# Side-chain changes in a minibinder against DinB

The target was the bacterial damage-inducible protein DinB.

Target sequence: MKHYFKDLYNYHHATNQAIVKLLMDYQHLVTERSLGLISHSINAHQIWNARINGTQPFGVFETHSLENISKFDTANYHSTIEIIDSTNLEKVIEYNNSKGEPFSNAVADILFHISNHHSHHRGQLISDLKSSGIPSIVTDYIFYKRKPIAL

Starting binder sequence: STPEDGMALYLMDVLDDPPVALYISEQGSARADRLFRQMKATKRAIEAEQRKGNGIGSPPVQKLFRKLLRLFRMLQAELERLSQ

Co-folded model of the target and the binder:
């Protein structure tokens, strides 16, 4: 299970970096919607890692420069790999709402959620990029994993 | 499209995310909670206009976008106050 999650986060990191490079190449066409969406995915990932690690979270609505998005994605990736390596995936992470009510999730479910959340907003982002006239790139997980067969 | 439309559409994309709701609730501010609820209600009103066939550029949707952005600026100010 740990190997699967590490490989999954290799995919998300590579895909986020490819998207940031694309956005840098077409920065004059990047909308506030697109910048907000990629920033939000980075923030939400960082916030979950911060809950696991007991460290300072980002603001959920922070908008970042494209250069900082690249740096924070890399930091998120390394933080998640460290969590996978050092933590029992069945470990329960506790947190509270504003009323002081406690909630919990297992680390494995948090890792799946972060992955699912990246994919969800990436779909919205790709749709906005197409509407903005930015060229499409392939982001599908299965194409990232695809290996050609030698003839 | 305008920068304001882009920001409103972004908020439409993320306001119902559990990570956003959880983040707002963790701030422990009744004012932030009220502003967030008003923003979600405004999103529902925008969706209702869209179901009537009123597009993004229509006067009723544009009015609601301006309301959504005003509420967002107030929420951001409250979040900034809480971080000090």
């Amino acid at each position: 299970m740990k190997h699967y999650f590490k490989d999954l986060y290799n995919y998300h990191h590579a895909t986020n970096q490819a998207i940031v490079k694309l956005l840098m190449d077409y920065q004059h066409l990047v909308t506030e919607r697109s910048l907000g969406l990629i920033s939000h995915s980075i923030n939400a990932h960082q916030i979950w890692n911060a809950r696991i690690n007991g460290t300072q979270p980002f603001g959920v609505f922070e908008t970042h420069s494209l250069e900082n998005i690249s740096k924070f994605d890399t930091a998120n990736y390394h933080s998640t790999i460290e969590i996978i390596d050092s933590t029992n995936l069945e470990k329960v992470i506790e947190y509270n709402n504003s009323k002081g009510e406690p909630f919990s999730n297992a680390v494995a479910d948090i890792l799946f959620h972060i992955s699912n959340h990246h994919s969800h907003h990436r779909g919205q982002l790709i749709s906005d990029l197409k509407s903005s006239g930015i060229p499409s790139i392939v982001t599908d997980y299965i194409f990232y994993k695809r290996k050609p067969i030698a003839l | 499209s305008t920068p304001e439309d882009g920001m409103a559409l972004y908020l439409m994309d993320v306001l119902d995310d559990p990570p956003v709701a959880l983040y707002i609730s963790e701030q422990g501010s009744a004012r932030a909670d009220r502003l967030f609820r008003q923003m979600k209600a405004t999103k529902r009103a925008i969706e209702a206009e869209q179901r009537k066939g009123n597009g993004i550029g229509s006067p009723p949707v544009q009015k609601l976008f301006r309301k959504l952005l005003r509420l967002f600026r107030m929420l951001q100010a409250e979040l900034e106050r809480l971080s000090q």

Every structure and every effect on binding described here was computed, and none was measured in an experiment.

## Helix 1 and the loop that follows it

The first mutant carried Gly6Gln, in binder helix 1, where the glycine made a backbone-to-backbone hydrogen bond with target Arg33. The change was computed to be neutral, and the starting design remained the baseline, the best design so far. Gln6 lay against target Thr31, Glu32 and Arg33, and binder Asp33 gained a hydrogen bond to target Ser98. These gains may only have offset the lost backbone bond.

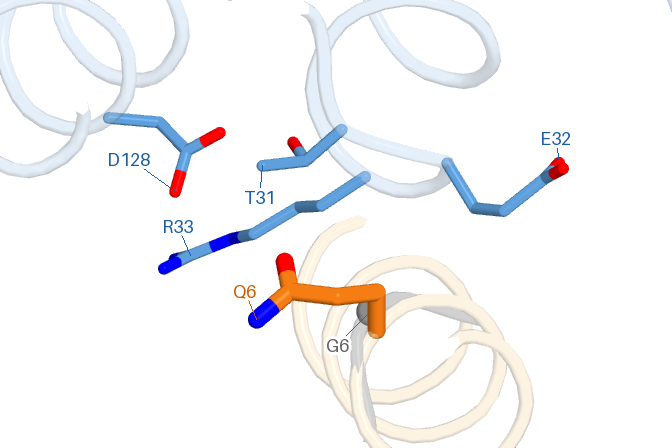
Gly6Gln beside target Thr31, Glu32, Arg33 and Asp128, with the old side chain in gray, the new one in orange and the target's residues in blue. Only one of the repeated predictions is pictured each time, with dashes for its possible hydrogen bonds; the text counts only contacts that most of the models share.

Asp17Tyr replaced a loop residue that hydrogen-bonded to target His40, His117 and His121. The computed effect was strongly unfavorable. Tyr17 rested on His113 and His117 without those bonds, and binder Leu22 lost contact with target Trp48. A compact carboxylate can accept hydrogen bonds from several histidines at once, which a bulky ring probably could not reproduce.

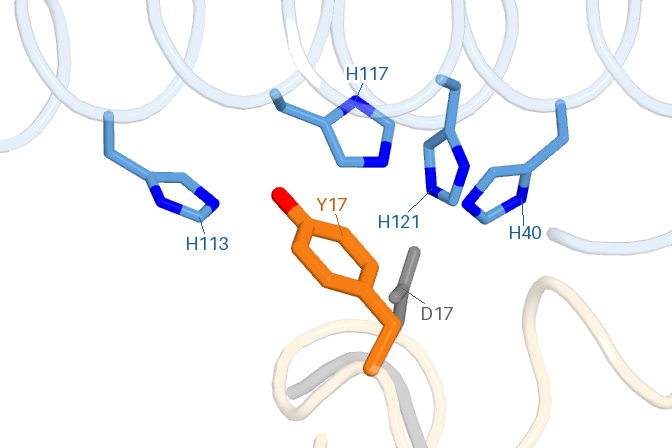
Asp17Tyr with target His40, His113, His117 and His121.

## Helix 4 and target Phe61

In binder helix 4, Phe72 packed against target Phe61. Phe72Leu was computed to be unfavorable and was dropped. Leucine still reached Phe61, so the contacts alone did not explain the loss, although a smaller aliphatic group may cover the ring less well than another aromatic does.

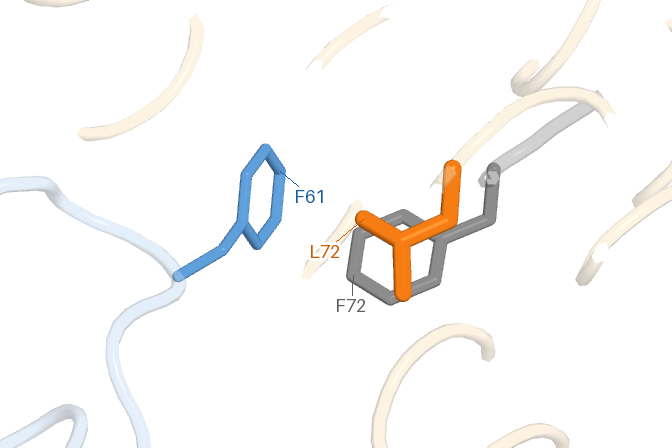
Phe72Leu next to target Phe61.

Gln76Val altered a residue of the same helix that had no steady contact with the target. Predicted binding was essentially unchanged, and the baseline stood. Valine made no steady contact either, consistent with a position outside the interface.

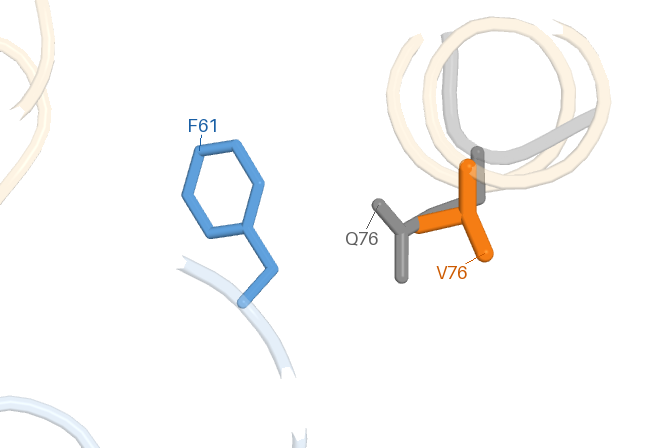
Gln76Val with target Phe61.

## Helix 1, helix 3 and the histidine cluster

The next mutant combined Gly6Asn/Tyr10Phe/Asp33Arg. In the baseline, Gly6 had its backbone bond to target Arg33, Tyr10 lay across target Arg33, Gly36, Leu37 and His40, and Asp33 in binder helix 3 only grazed target Ser98. The combination was computed to be favorable and became the baseline. Asn6 packed against target Thr31 and Glu32, Phe10 kept the tyrosine's partners, and the binder's new Arg33 hydrogen-bonded to Ser98. Binder Pro3 also met target Glu32. The tyrosine hydroxyl thus appeared dispensable, but the gain could not be assigned to any one change.

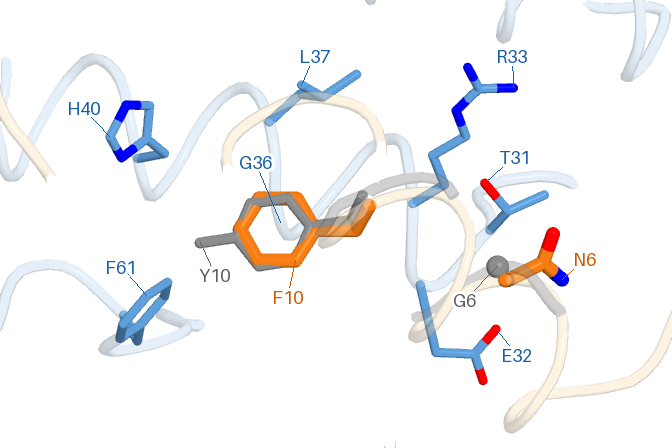
Tyr10Phe and Gly6Asn with target Thr31, Glu32, Arg33, Gly36, Leu37, His40 and Phe61.

Asp17Phe returned to the loop aspartate bonded to target His40, His117 and His121. It was computed to be highly unfavorable. Phe17 lay against His117, His120 and His121 but had no polar group to offer them. Both aromatic replacements therefore suggested that packing on these histidines was a poor substitute for hydrogen bonding.

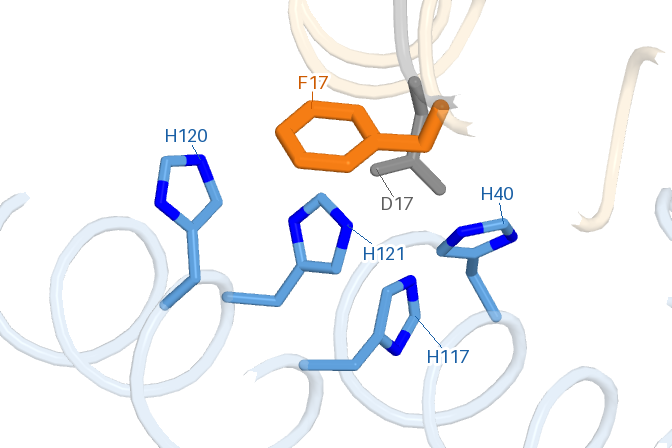
Asp17Phe among target His40, His117, His120 and His121.

Leu9Tyr/Phe10Gln/Val20Trp changed three hydrophobic residues. Leu9 had touched target Arg33, Phe10 had covered Arg33, Gly36, Leu37 and His40, and Val20 in binder helix 2 had met target Phe61. The computed outcome was very unfavorable. The mutant could not be placed on the target with confidence, so its contacts offered no explanation. Crowding by the two larger rings and loss of the nonpolar ring at position 10 were both possible causes.

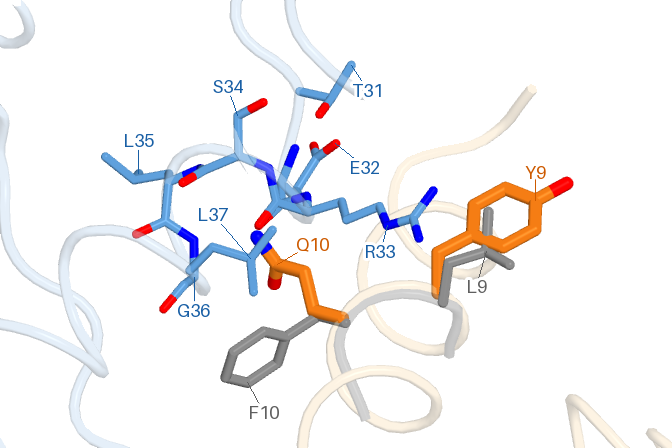
Phe10Gln and Leu9Tyr, with the mutant laid onto the earlier design's pose, beside target residues Thr31 to Leu37.

Asn6Glu changed the residue now resting on target Thr31 and Glu32. This proved favorable in the computation, and the mutant became the baseline. Glu6 kept both contacts and added a hydrogen bond to the backbone of Glu32, while binder Pro3 lost its contact with that residue. The longer side chain probably brought an acceptor within reach of the backbone amide. Glutamine had shown no such bond in the starting design, so length alone seemed insufficient.

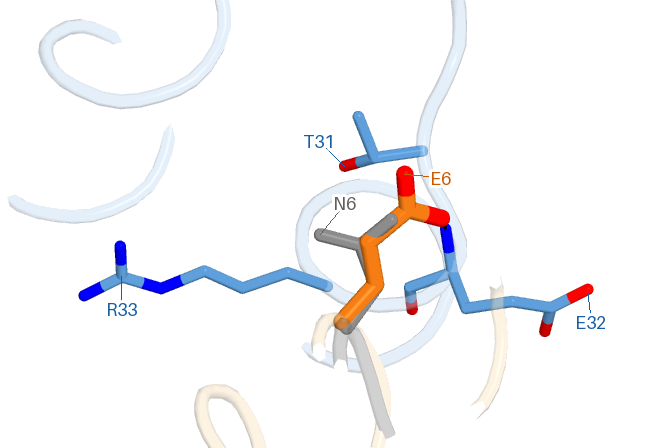
Asn6Glu beside target Thr31, Glu32 and Arg33.

## Helix 2 and the neighboring helices

Val14Phe/Pro19Gln/Glu26Ala spanned binder helices 1 and 2. Val14 had packed against target His40, Pro19 against His113 and His117, and Glu26 had formed a salt bridge with target Arg51. Together the changes were computed to be severely unfavorable. No reliable binding pose emerged. Alanine could not keep the salt bridge and phenylalanine may have crowded His40, but the individual effects were not separable.

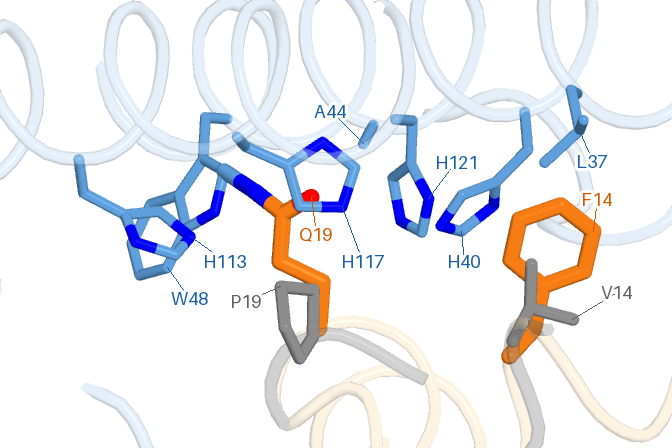
Pro19Gln and Val14Phe with target Leu37, His40, Ala44, Trp48, His113, His117 and His121.

Lys40Arg exchanged one basic residue for another in binder helix 3, at a position with no lasting target contact. The computation showed no appreciable effect, and lysine was retained. Arginine also stayed clear of the target, which probably explained the indifference.

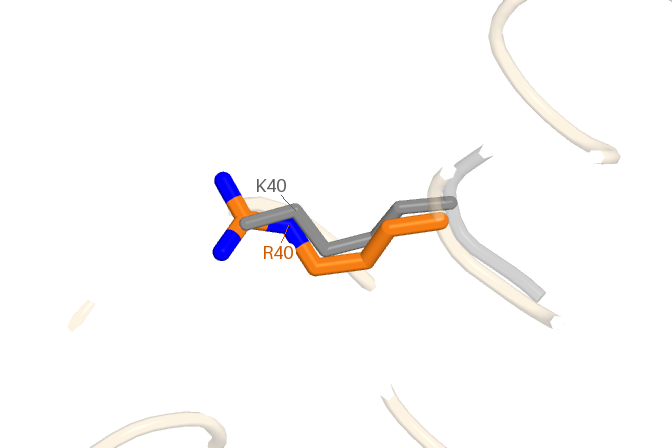
Lys40Arg, with no target residue close enough to be drawn.

Phe72Glu put a charge in place of the helix 4 ring that sat against target Phe61. Its effect was computed to be strongly unfavorable. Glu72 hardly reached Phe61, and new contacts from binder Val14 to Phe61 and from binder Glu6 to target Arg33 did not compensate. The order of phenylalanine, then leucine, then glutamate suggested a need for a large nonpolar surface here.

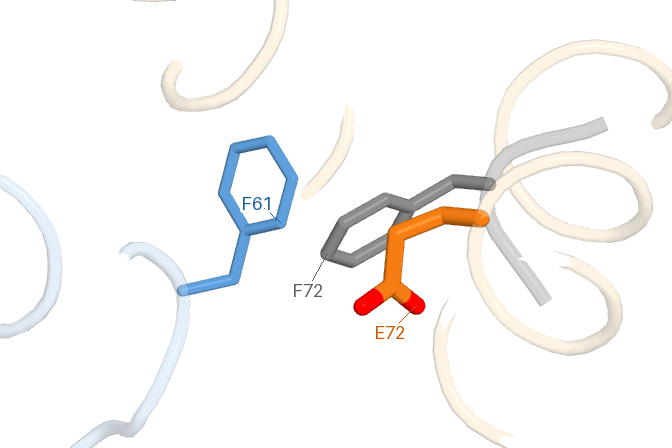
Phe72Glu next to target Phe61.

Leu22 of binder helix 2 nestled against target Trp48, Arg51 and Tyr95. Enlarging it with Leu22Phe was computed to be very unfavorable. Phe22 touched the same residues, so the contacts gave no reason for the loss. The rigid, flat ring may have fitted poorly in a space suited to a branched chain.

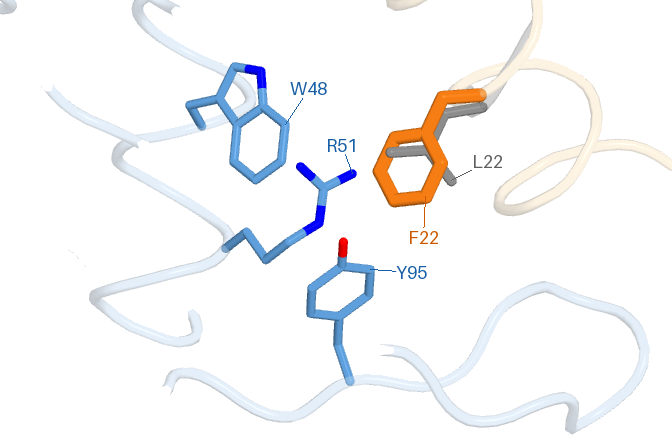
Leu22Phe against target Trp48, Arg51 and Tyr95.

Glu26Gln removed the charge from the binder's salt bridge to target Arg51 while keeping nearly the same shape. The computed result was again strongly unfavorable. Gln26 only brushed target Arg51, Tyr95 and Asn96. Farther away, binder Glu6 lost its bond to the Glu32 backbone, settled against target Arg33 and approached the like-charged target Asp128. The negative charge at position 26 probably mattered, though the shift at Glu6 may have contributed.

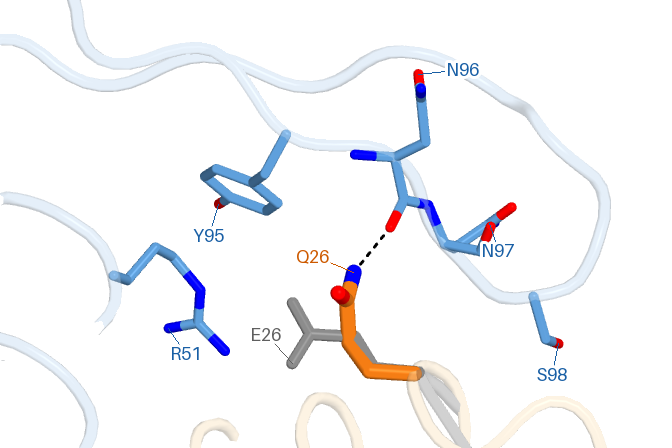
Glu26Gln with target Arg51, Tyr95, Asn96, Asn97 and Ser98.

## The edges of the interface

Met7Lys altered a helix 1 residue that made only glancing contact with target Glu32. It was computed to be neutral and was not carried forward. Lys7 remained just as marginal, and no salt bridge formed. An opposite charge nearby apparently offered little without a close approach.

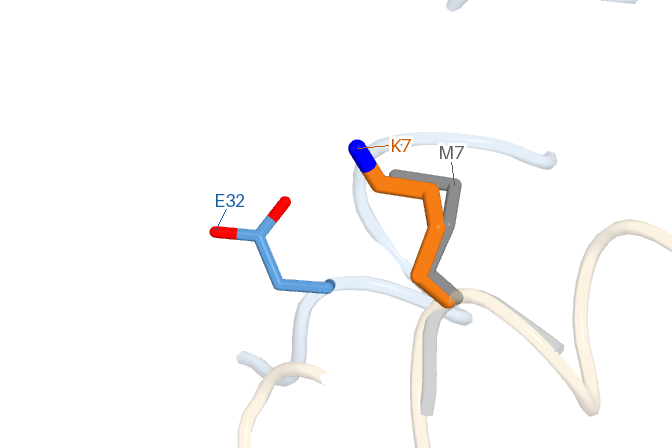
Met7Lys near target Glu32.

Gly28, in the binder loop after helix 2, had no steady target contact. Gly28Phe came out unfavorable in the computation. The ring found no partner on the target, although binder Ser25 gained a hydrogen bond to the backbone of target Ser98. Binder Glu6 again lost its bond to Glu32 and moved against target Arg33 and close to Asp128. The cost was probably indirect, perhaps because the loop needed a backbone conformation that glycine adopts more easily.

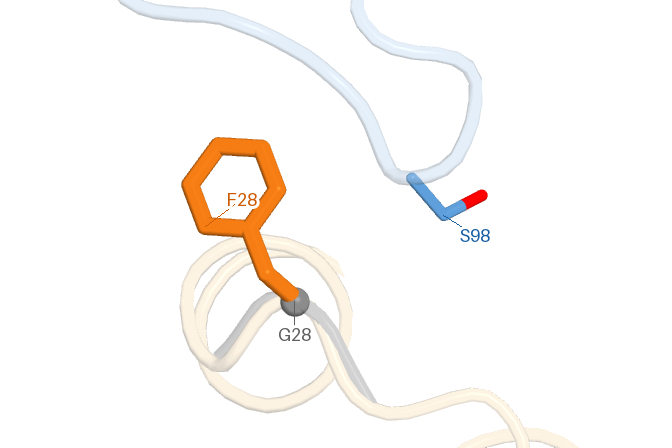
Gly28Phe with target Ser98.

## The target-facing side of helix 2

Pro19Asp changed the residue near the start of binder helix 2 that lay against target His113 and His117. It was computed to be favorable, and the mutant became the baseline. Asp19 hydrogen-bonded to target Trp48, His113 and His117, and also packed against Trp48 and His113. Indole and imidazole rings carry NH donors that proline cannot engage, so the carboxylate probably turned a passive contact into a polar anchor like Asp17.

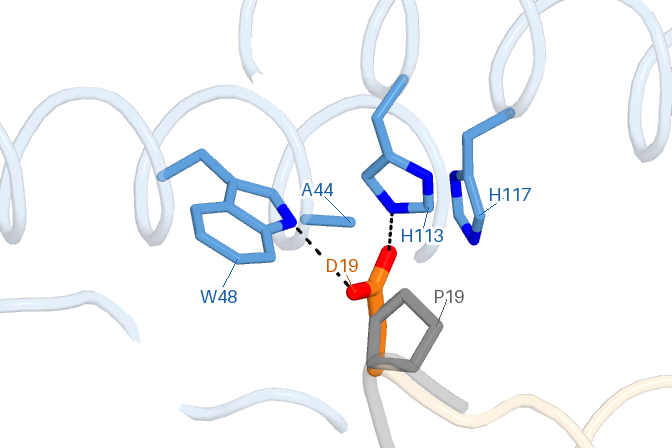
Pro19Asp with target Ala44, Trp48, His113 and His117.

Tyr23Ala removed a ring that lay across target Ile47, Gly59 and Val60. Computed binding stayed about the same, and the baseline kept its tyrosine. Ala23 touched only Val60, but binder Ile24 now met target Phe61, and binder Gln27 hydrogen-bonded to the backbone of target Phe58 and Val60. These neighbors may have made up for the missing ring.

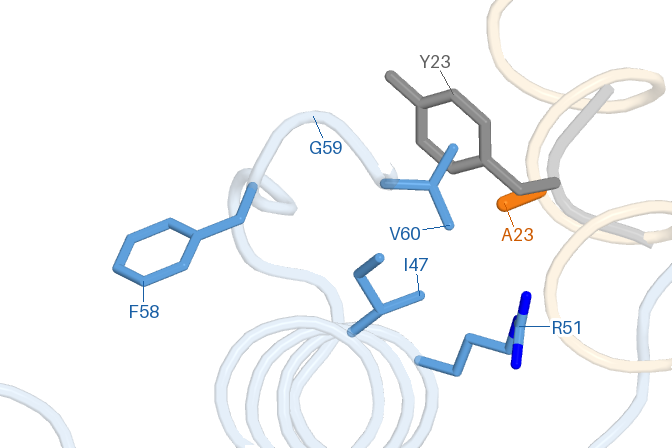
Tyr23Ala with target Ile47, Arg51, Phe58, Gly59 and Val60.

## The resulting interface

The best design was the baseline established by Pro19Asp, which differed from the start by Gly6Glu/Tyr10Phe/Pro19Asp/Asp33Arg. Its predicted binding was far more favorable than that of the starting design, and its interface was modelled with confidence.

Final binder sequence: STPEDEMALFLMDVLDDPDVALYISEQGSARARRLFRQMKATKRAIEAEQRKGNGIGSPPVQKLFRKLLRLFRMLQAELERLSQ

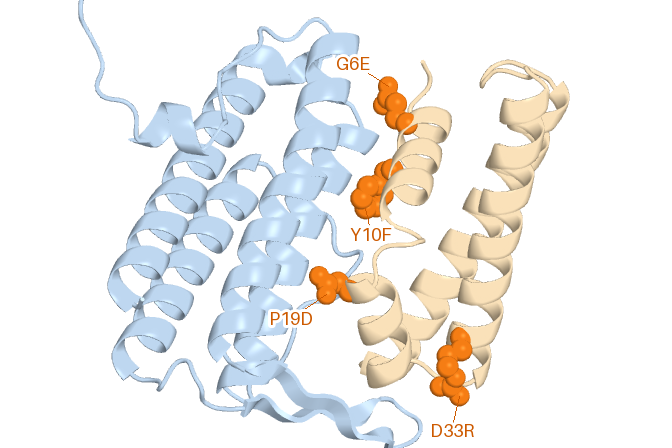
The whole final complex, with the target in pale blue, the binder in pale orange and the side chains that differ from the start as orange spheres.

The predictions favored acidic binder residues placed against specific donors on the target. Asp17 served His40, His117 and His121, while Asp19 served Trp48, His113 and His117. Glu26 paired with Arg51, and Glu6 reached the backbone of Glu32. Among the nonpolar contacts, they favored leucine over phenylalanine at binder position 22, against target Trp48, Arg51 and Tyr95, and an aromatic ring at position 72, against target Phe61.

Other binder residues supported the modelled interface but were never changed alone. Leu9, Phe10, Asp13 and Val14 lined the target helix running from Arg33 to His40, with Asp13 salt-bridged to target Arg33. Val20 and Leu75 helped enclose Phe61, and Ser25 and the binder's Arg33 bonded to Ser98. Binder positions 7, 23, 40 and 76 tolerated the single replacement tried at each.

The predictions argued against aromatic rings at binder positions 17, 22 and 28, against neutralizing Glu26, and against shrinking or charging Phe72. Overall they favored carboxylates that meet the target's histidines and Arg51 directly, flanked by nonpolar side chains that fit the space available.